# A nanobody against an EVE domain protein

A tryptophan, its broad ring projecting from a helix, is the landmark of this site on an EVE domain-containing protein from Pseudonocardia. The binder is a nanobody with three variable loops, CDR1 to CDR3. All structures and binding effects here are computed rather than measured, and they may be mistaken.

Target sequence: MTSGRWVWTSRPGAEAELGIGERSWCCSPATRAGDVGVVYRSRERKDVSHLVAVRSDADLTGDRPACLVRVVARFPEPLPLARMRADPVLQLWPALRACFVQRCSPVPDAVWARLCELLPIDALDDE

Starting nanobody: EVQLVESGGGLVQAGGSLRLSCVASGITVSNRITAWYRQPPGNERDWVATISSRGTEYADSVKGRFTVSRDNAKNTLYLQMNSLEPEDTATYYCWDLRYAIWGQGTLVTVSS

Structure prediction before any mutation:
């Protein structure tokens, strides 16, 4: 079985939400426990910076869907928007083409695979 | 290609113990963020425990009773479950963060 893959857009001034730990974030109503994701930091940073794991299904009982998200790690070298726009796979990412305006957007399989090549997912686990 | 296969589930009395196994193929379990999730009958999936190079982490409901570990030589993830309660009844899934995959699960039923 495969899990969903998501990108969250973080606005300037939201640094406290990006510390290692678990928090409730607005999400897609399709989000399920065991989904994975990355964080795009908008405006001043303009990069993919953090790795996250989803710890609950989307709770649809409030005004907006929300789930528990574990910020697992910060990438040592965040991936800048300029590099993503130059990449033949990532330039086709619908969320990127929409300028990451949605708070939570899907990451297609080919995009996820390319992100894993460009970001050191494995290097986040020290020996 | 990449697969996780859980085993070791079964019927056990409250207070008993079980050890679940998850054999990985197509990936190695060493130096990865891997975890156990469970799905109680008729309910959503719950996170249980995570193991990575930085250590282990447990949901409050299982702390002190469950232990996650791995054997890199056998490419296998384990969940040792002690002091089982009926509320632990669920299908248990092994999970890998990078590939966003899990296995087909193994059913644990705890009777009172």
């Amino acid at each position: 079985m495969t899990s969903g893959r998501w990108v969250w857009t973080s606005r300037p001034g939201a640094e406290a939400e990006l510390g290692i730990g678990e928090r409730s974030w607005c999400c897609s109503p399709a989000t399920r426990a065991g989904d994975v994701g990355v964080v795009y930091r908008s405006r001043e940073r303009k990069d993919v910076s953090h790795l996250v794991a989803v710890r609950s299904d989307a709770d649809l009982t409030g005004d907006r869907p929300a789930c528990l998200v574990r910020v697992v790690a910060r990438f040592p070298e965040p991936l800048p928007l300029a590099r993503m726009r130059a990449d033949p796979v990532l330039q086709l990412w619908p969320a990127l083409r929409a300028c990451f305006v949605q708070r939570c957007s899907p990451v297609p399989d080919a995009v996820w695979a390319r992100l894993c090549e460009l970001l050191p997912i494995d290097a986040l686990d020290d020996e | 290609e990449v697969q996780l296969v859980e085993s070791g589930g079964g019927l056990v009395q409250a207070g008993g113990s079980l050890r679940l196994s998850c054999v990985a193929s197509g990936i190695t379990v060493s130096n990865r963020i891997t975890a156990w999730y469970r799905q109680p009958p008729g309910n959503e999936r719950d996170w249980v425990a995570t193991i990575s190079s930085r250590g282990t982490e447990y949901a409050d409901s299982v702390k002190g009773r469950f232990t996650v570990s791995r054997d890199n030589a056998k490419n296998t993830l384990y969940l040792q479950m002690n002091s089982l309660e009926p509320e632990d009844t669920a299908t248990y899934y092994c999970w890998d963060l990078r590939y966003a995959i899990w296995g087909q699960g193994t059913l644990v039923t705890v009777s009172s």

Numbering is sequential along each chain. Each trial mutates the incumbent, the best nanobody so far, and mutations carry forward only where stated.

## CDR3 and the target's N-terminus

Problem 1. Is weaker binding predicted with isoleucine in place of Leu97 and lysine in place of Ala100, both in CDR3?

Solution. Yes, much weaker binding is predicted. Leu97 rests against target Val36 and Leu51, while Ala100 nestles against target Ser3, Arg5 and Val36, its backbone hydrogen-bonding to Ser3. The variant cannot be placed reliably. Lysine may crowd or repel Arg5, but either mutation could be responsible.

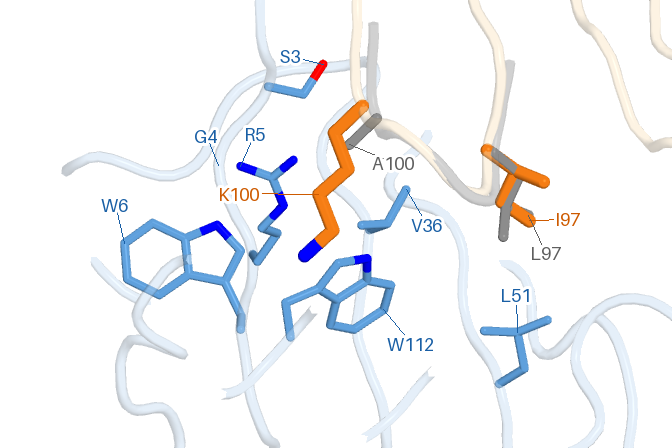
Isoleucine in place of Leu97 and lysine in place of Ala100, overlaid on the earlier pose near target Arg5, Val36 and Leu51, with old side chains gray, new ones orange and target residues blue. Dashes in these pictures mark polar contacts in a single prediction; the description keeps to bonds found in a majority of the models.

Problem 2. If built, would a variant with histidine in place of Ile101, in CDR3, beat the incumbent?

Solution. Probably not; it is predicted to fall short. Ile101 only grazes target Met1, Thr2 and Ser3, yet with histidine the pose becomes uncertain. Such light contacts do not explain the loss.

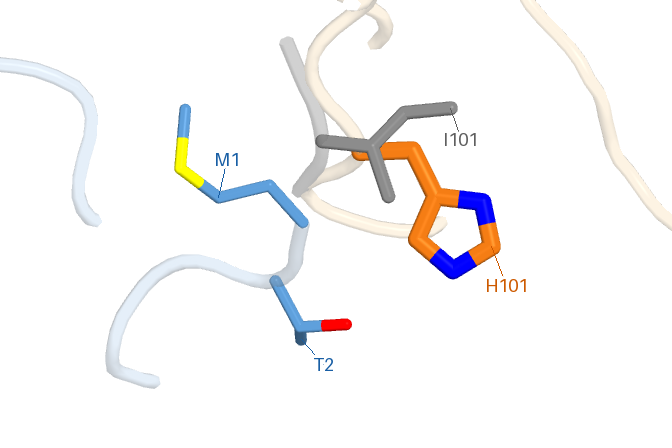
Histidine in place of Ile101, near target Met1 and Thr2.

Problem 3. In the model, does serine in place of Ala100 tighten or loosen the complex?

Solution. It loosens the modelled complex greatly, and no dependable pose emerges. Serine adds just a hydroxyl, so the spot beside target Ser3, Arg5 and Val36 seems intolerant of extra bulk or polarity.

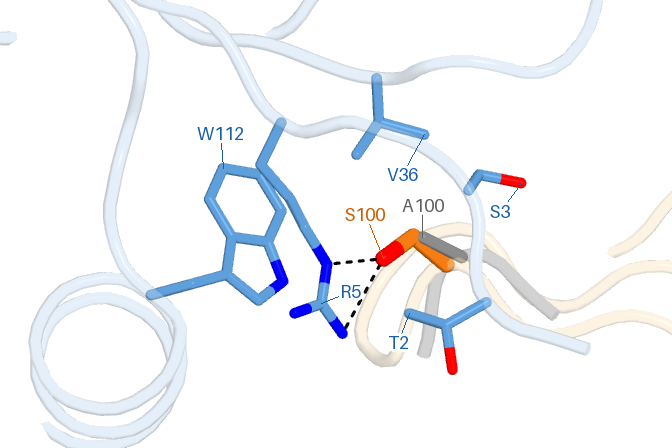
Serine in place of Ala100, near target Ser3, Arg5 and Val36.

## The CDR loops and both ends of the target

Problem 4. Is the binder improved by alanine in place of Ser52, in CDR2?

Solution. It appears not; predicted binding worsens. Serine brushes target Asp125, whereas alanine makes no lasting contact. The hydroxyl may suit this acidic tail or steady the loop.

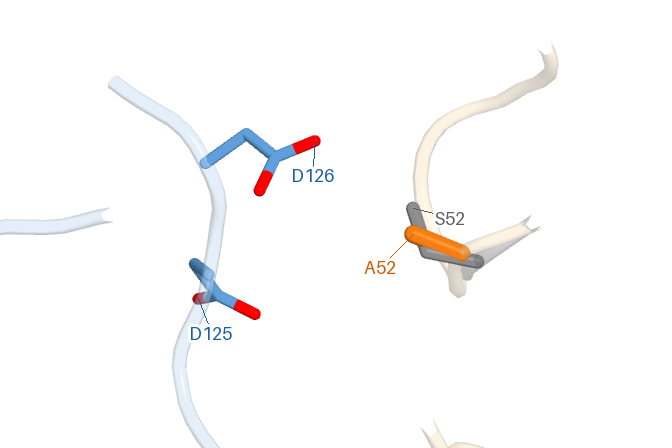
Alanine in place of Ser52, near target Asp125 and Asp126.

Problem 5. Is leucine in place of Ile101 an upgrade?

Solution. No, the prediction is more of a sidegrade. Leucine still skims target Met1 and Thr2, though no longer Ser3. Given the histidine result, this position may simply prefer an aliphatic side chain.

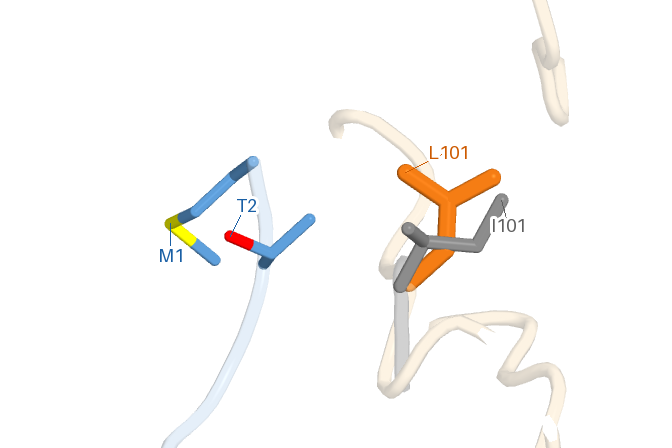
Leucine in place of Ile101, near target Met1 and Thr2.

Problem 6. Is weaker binding expected with arginine in place of Asn31, in CDR1, and phenylalanine in place of Leu97?

Solution. Yes, weaker binding is expected. Asn31 lightly touches target Asp122 and Asp125; arginine grazes only Asp122, forming no salt bridge. Phenylalanine keeps target Val36 but trades Leu51 for Ala53, and binder Glu57 gains contact with target Arg70. The rigid ring may fit less well, though neither mutation is tested alone.

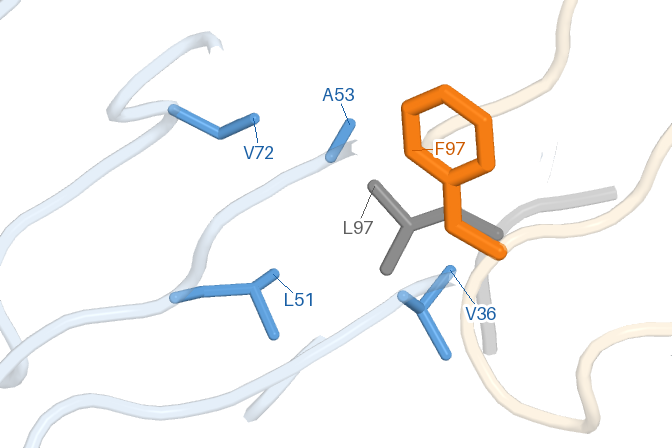
Phenylalanine in place of Leu97, near target Val36, Leu51 and Ala53.

Problem 7. Would a variant with histidine in place of Arg98, in CDR3, and phenylalanine in place of Ile101 outdo the incumbent?

Solution. Probably not; it is predicted to fall far short. Arg98 lies against target Cys116 and Ile121, forms a salt bridge with Asp122 and hydrogen-bonds through its backbone to Trp112. The variant has no trustworthy pose. Histidine lacks arginine's reach and steady charge, but the ring at 101 could also be at fault.

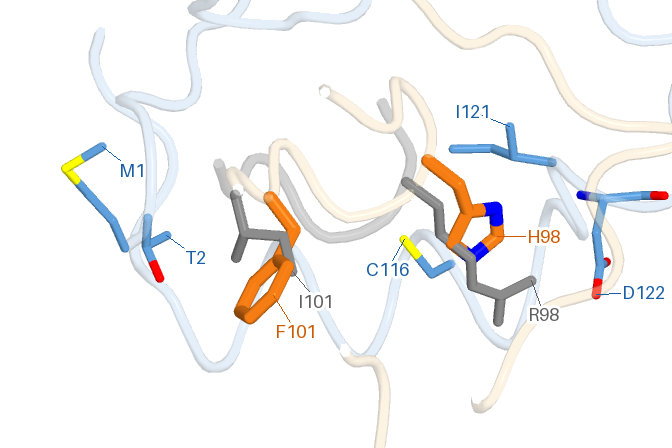
Histidine in place of Arg98 and phenylalanine in place of Ile101, near target Met1, Cys116, Ile121 and Asp122.

Problem 8. Does lysine in place of Ile33, in CDR1, tighten or loosen the modelled complex?

Solution. It loosens the modelled complex sharply. Ile33 leans on target Asp125 and hydrogen-bonds to it through its backbone; with lysine, the placement is unreliable. A positive charge looks attractive near aspartate, but isoleucine's compact, nonpolar shape may matter more.

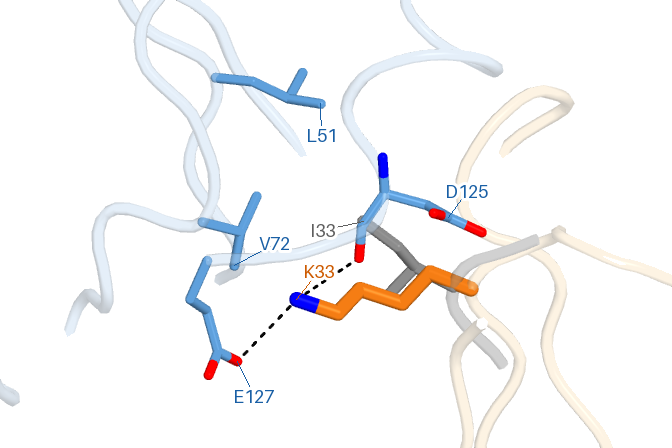
Lysine in place of Ile33, near target Leu51, Val72 and Asp125.

## CDR3 along the target's strands and helix

Problem 9. Is the binder improved by glycine in place of Ser30, in CDR1, and glutamine in place of Trp95, in CDR3?

Solution. It appears so; predicted binding improves, and both mutations carry forward. Position 30 makes no steady contact either way. Trp95 covers target Gly34, Val36 and Ala53. Glutamine gives up that packing, keeps the hydrogen bond to the Gly34 backbone and adds one to target Ser3.

The surroundings shift too. Binder Thr50 gains a hydrogen bond to target Arg55, and Arg98 to the target Cys116 backbone. Leu97 trades target Leu51 for Val72, Tyr99 loses its backbone bond to target Arg5, and Trp102 leaves target Ala33. A slimmer, polar residue may let the nanobody settle differently, although glycine could contribute by changing loop flexibility.

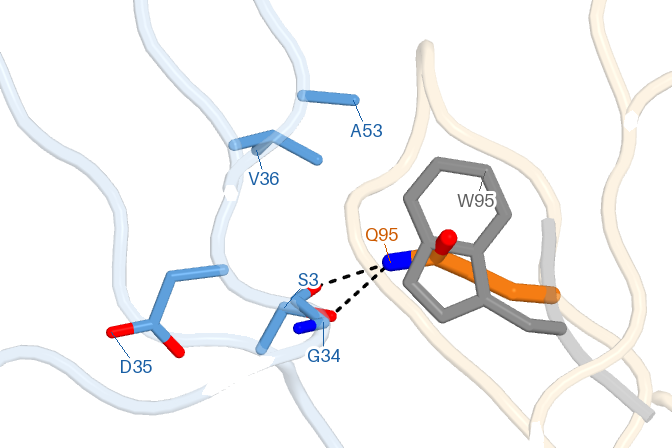
Glutamine in place of Trp95, near target Ser3, Gly34 and Val36.

Problem 10. Is leucine in place of Arg98 an upgrade?

Solution. Yes, a predicted upgrade, and it joins the incumbent. Leucine gives up arginine's hydrogen bond to target Cys116 but keeps the backbone bond to Trp112. It still touches Cys116 and Ile121 and now reaches Leu51 and Phe75. These target residues form a hydrophobic pocket, which probably welcomes a nonpolar side chain more than a charge.

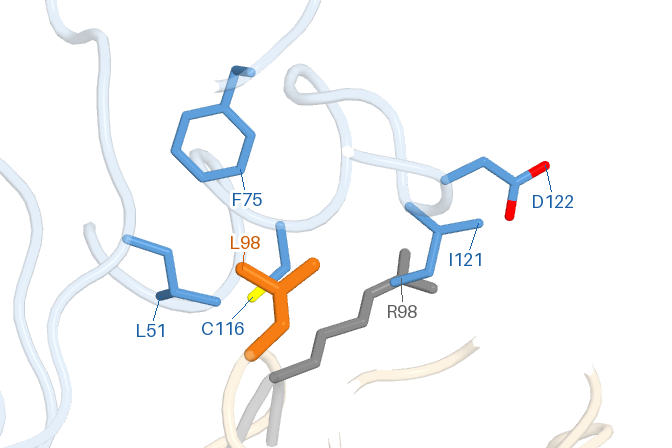
Leucine in place of Arg98, near target Leu51, Phe75, Cys116 and Ile121.

Problem 11. Is weaker binding predicted with glutamate in place of Leu98 and histidine in place of neighboring Tyr99?

Solution. Yes, far weaker binding is predicted. Glutamate retains the backbone bond to target Trp112 but, of the pocket contacts, only Ile121. Histidine loses tyrosine's contact with target Cys116 and merely brushes Trp112. Putting a carboxylate in a greasy pocket is plausibly costly, though histidine may share the blame.

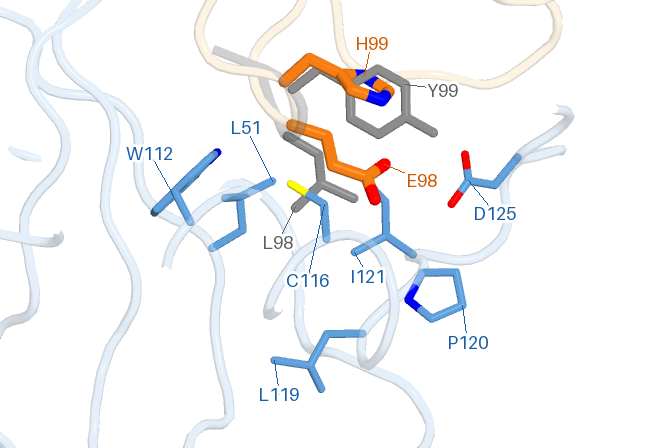
Glutamate in place of Leu98 and histidine in place of Tyr99, near target Leu51, Trp112, Cys116 and Ile121.

Problem 12. If built, would a variant with isoleucine in place of Leu98 and phenylalanine in place of Tyr99 beat the incumbent?

Solution. Probably not; it is predicted to trail. Phenylalanine preserves the contact with target Cys116. Isoleucine keeps target Leu51, Ile121 and the Trp112 bond, and finds Leu124, but loses Phe75 and Cys116. Branching nearer the backbone may fill the pocket less well, although the missing tyrosine hydroxyl could also matter.

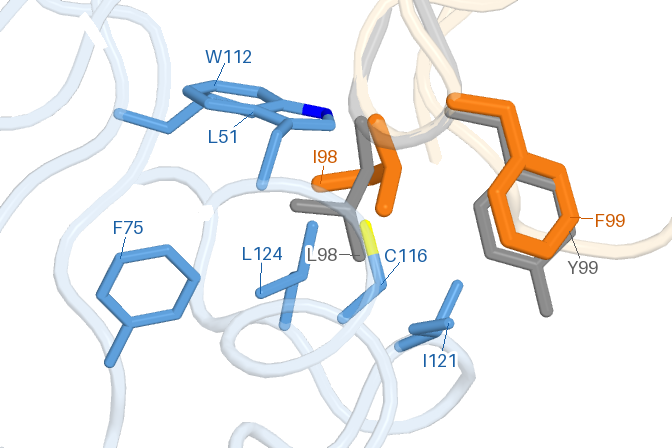
Isoleucine in place of Leu98 and phenylalanine in place of Tyr99, near target Leu51, Phe75, Cys116 and Leu124.

Problem 13. In the model, does phenylalanine in place of Leu98 tighten or loosen the complex?

Solution. It tightens the modelled complex and carries forward. The ring keeps all of leucine's contacts and also presses against target Trp112 and Leu119, apparently filling the pocket more completely. Elsewhere, binder Leu97 regains target Leu51, framework Arg45 hydrogen-bonds to the target Thr2 backbone, and Ala100 slips off target Arg5.

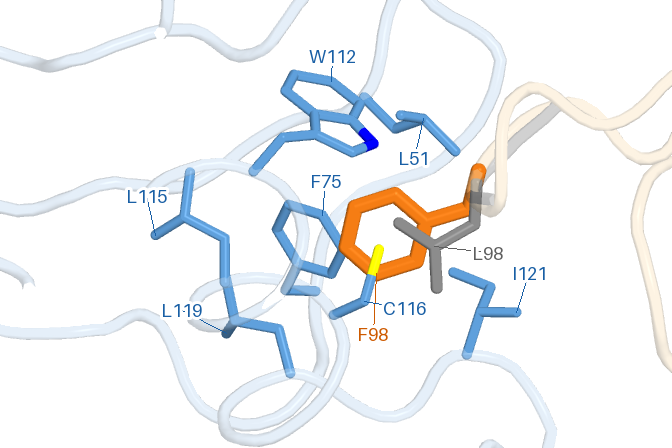
Phenylalanine in place of Leu98, near target Leu51, Phe75, Trp112 and Leu119.

Problem 14. Is the binder improved by glycine in place of Glu57, in CDR2, and serine in place of Phe98?

Solution. It appears not; predicted binding worsens greatly. Glycine forfeits salt bridges to target Arg55 and Arg70, while serine vacates the pocket, keeping only the backbone bond to target Trp112. Binder Asn31, Tyr37 and Arg45 also lose contacts, though Ala100 regains some. Either mutation could account for much of the drop.

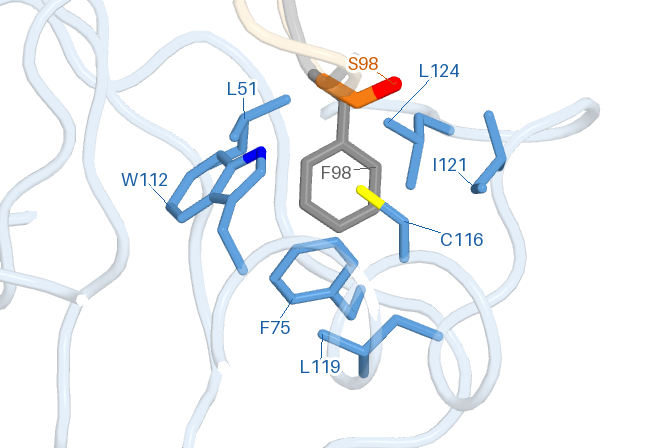
Serine in place of Phe98, near target Leu51, Phe75, Trp112 and Ile121.

Problem 15. Is asparagine in place of Leu97, together with glutamine in place of Phe98, an upgrade?

Solution. No, a large predicted downgrade, with no credible pose. In the incumbent, Leu97 covers target Val36, Leu51, Ala53 and Val72, and Phe98 fills the adjoining pocket. Polar amides probably shed water here without finding hydrogen-bond partners, though their separate costs are unknown.

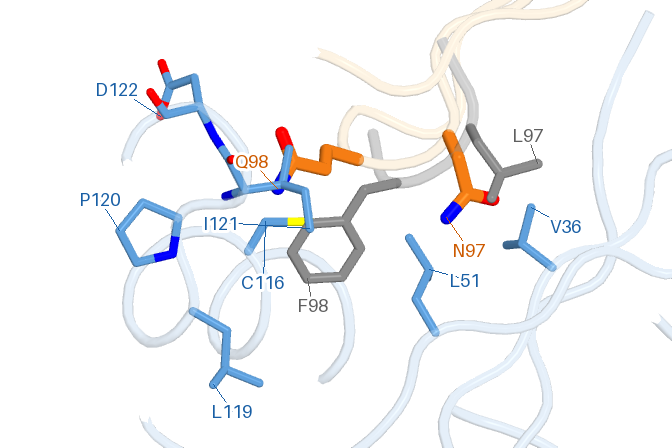
Asparagine in place of Leu97 and glutamine in place of Phe98, overlaid on the earlier pose near target Val36, Leu51, Cys116 and Ile121.

## Around the pocket's rim

Problem 16. Is weaker binding expected with isoleucine in place of Arg32, in CDR1?

Solution. Yes, much weaker binding is expected. Arginine's salt bridge to target Asp122 disappears, and isoleucine finds no stable partner. Binder Asn31 also loses its hydrogen bond to Asp122, Leu97 leaves target Leu51, and Phe98 no longer packs against target Trp112. The charge pair may therefore help seat CDR3 as well.

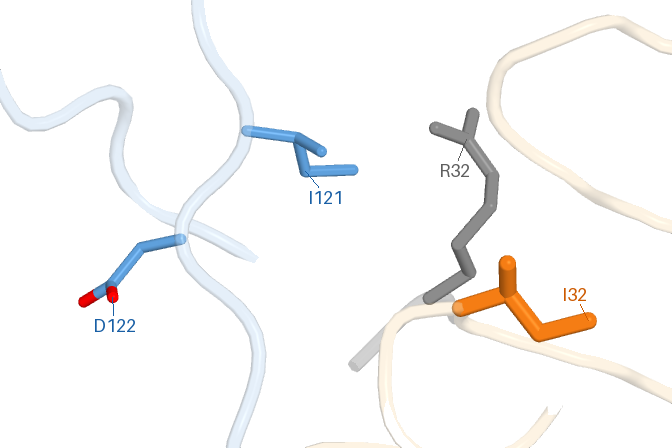
Isoleucine in place of Arg32, near target Ile121 and Asp122.

Problem 17. Would a variant with tyrosine in place of Leu97 outdo the incumbent?

Solution. Probably not; it is predicted to fall far behind. Tyrosine keeps target Val36, Ala53 and Val72 but, like phenylalanine earlier, loses Leu51. Binder Ala100 and Trp102 gain backbone bonds to the target's N-terminus, while Arg45 loses Met1, Thr2 and its salt bridge with target Asp35. The bulkier ring seems to shift the whole nanobody.

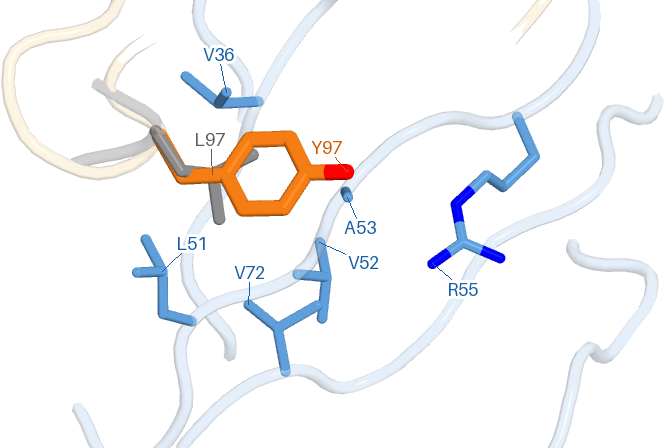
Tyrosine in place of Leu97, near target Val36, Leu51, Ala53 and Val72.

Problem 18. Does arginine in place of Tyr99 tighten or loosen the modelled complex?

Solution. Neither; modelled binding is about the same, and the incumbent stays. Tyrosine rests on target Cys116, whereas arginine only skims Arg5, Trp112 and Cys116. The ring's contact seems to contribute little.

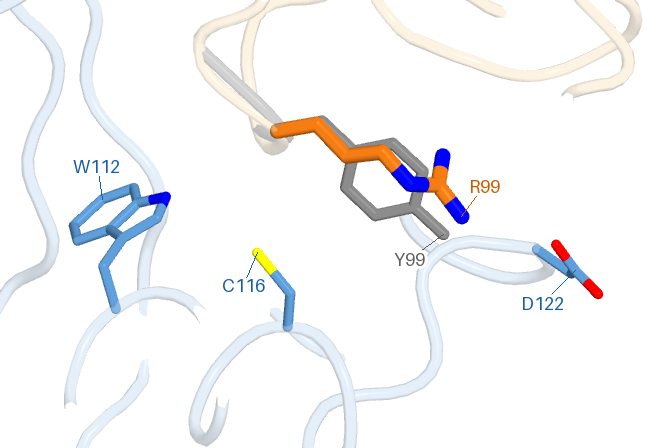
Arginine in place of Tyr99, near target Trp112 and Cys116.

Problem 19. Is the binder improved by lysine in place of Tyr99?

Solution. It appears not; predicted binding hardly changes, so tyrosine stays. Lysine likewise exchanges packing against target Cys116 for glancing contact with Arg5, Trp112 and Cys116. This position probably has enough access to water to tolerate a charge.

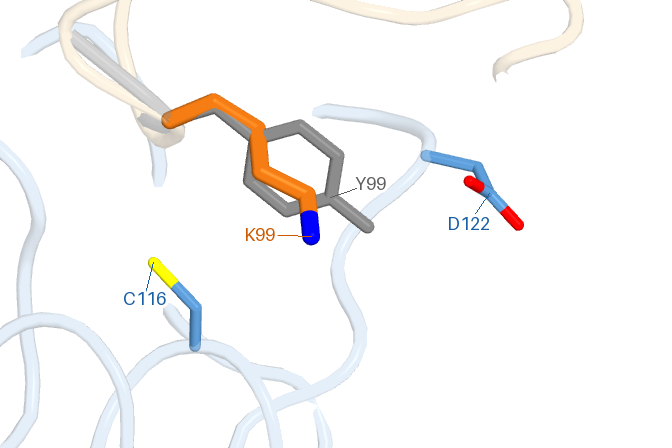
Lysine in place of Tyr99, near target Cys116 and Asp122.

## The whole interface

The best design comes from trial 13, with glycine in place of Ser30, glutamine in place of Trp95 and phenylalanine in place of Arg98. It is predicted to bind far better than the starting nanobody, and its interface is modelled with confidence.

Final nanobody: EVQLVESGGGLVQAGGSLRLSCVASGITVGNRITAWYRQPPGNERDWVATISSRGTEYADSVKGRFTVSRDNAKNTLYLQMNSLEPEDTATYYCQDLFYAIWGQGTLVTVSS

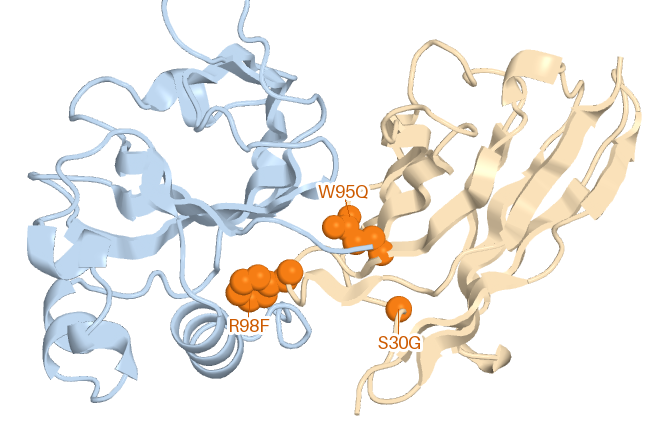
The final complex, with the target pale blue, the binder pale orange and side chains that differ from the start as orange spheres.

The predictions favor a hydrophobic center ringed by polar contacts. Binder position 98 does best with phenylalanine, filling the target pocket of Leu51, Phe75, Trp112, Cys116, Leu119 and Ile121. Position 97 suits leucine, lying across target Val36, Leu51, Ala53 and Val72. Glutamine at 95, tested only alongside Gly30, supplies hydrogen bonds to target Ser3 and Gly34.

Around this center, the predictions favor keeping binder Arg32 opposite target Asp122 and, less certainly, Glu57 opposite target Arg55 and Arg70. Framework Tyr37, Arg45, Tyr93 and Trp102, all untested, cover the target's N-terminus and the region around Gly34. Position 99 accepts tyrosine, arginine or lysine, and 101 accepts isoleucine or leucine. The predictions argue against polar or charged residues in the hydrophobic center, aromatic rings at 97, lysine at 33, losing the hydroxyl at 52, and even a modest enlargement of Ala100.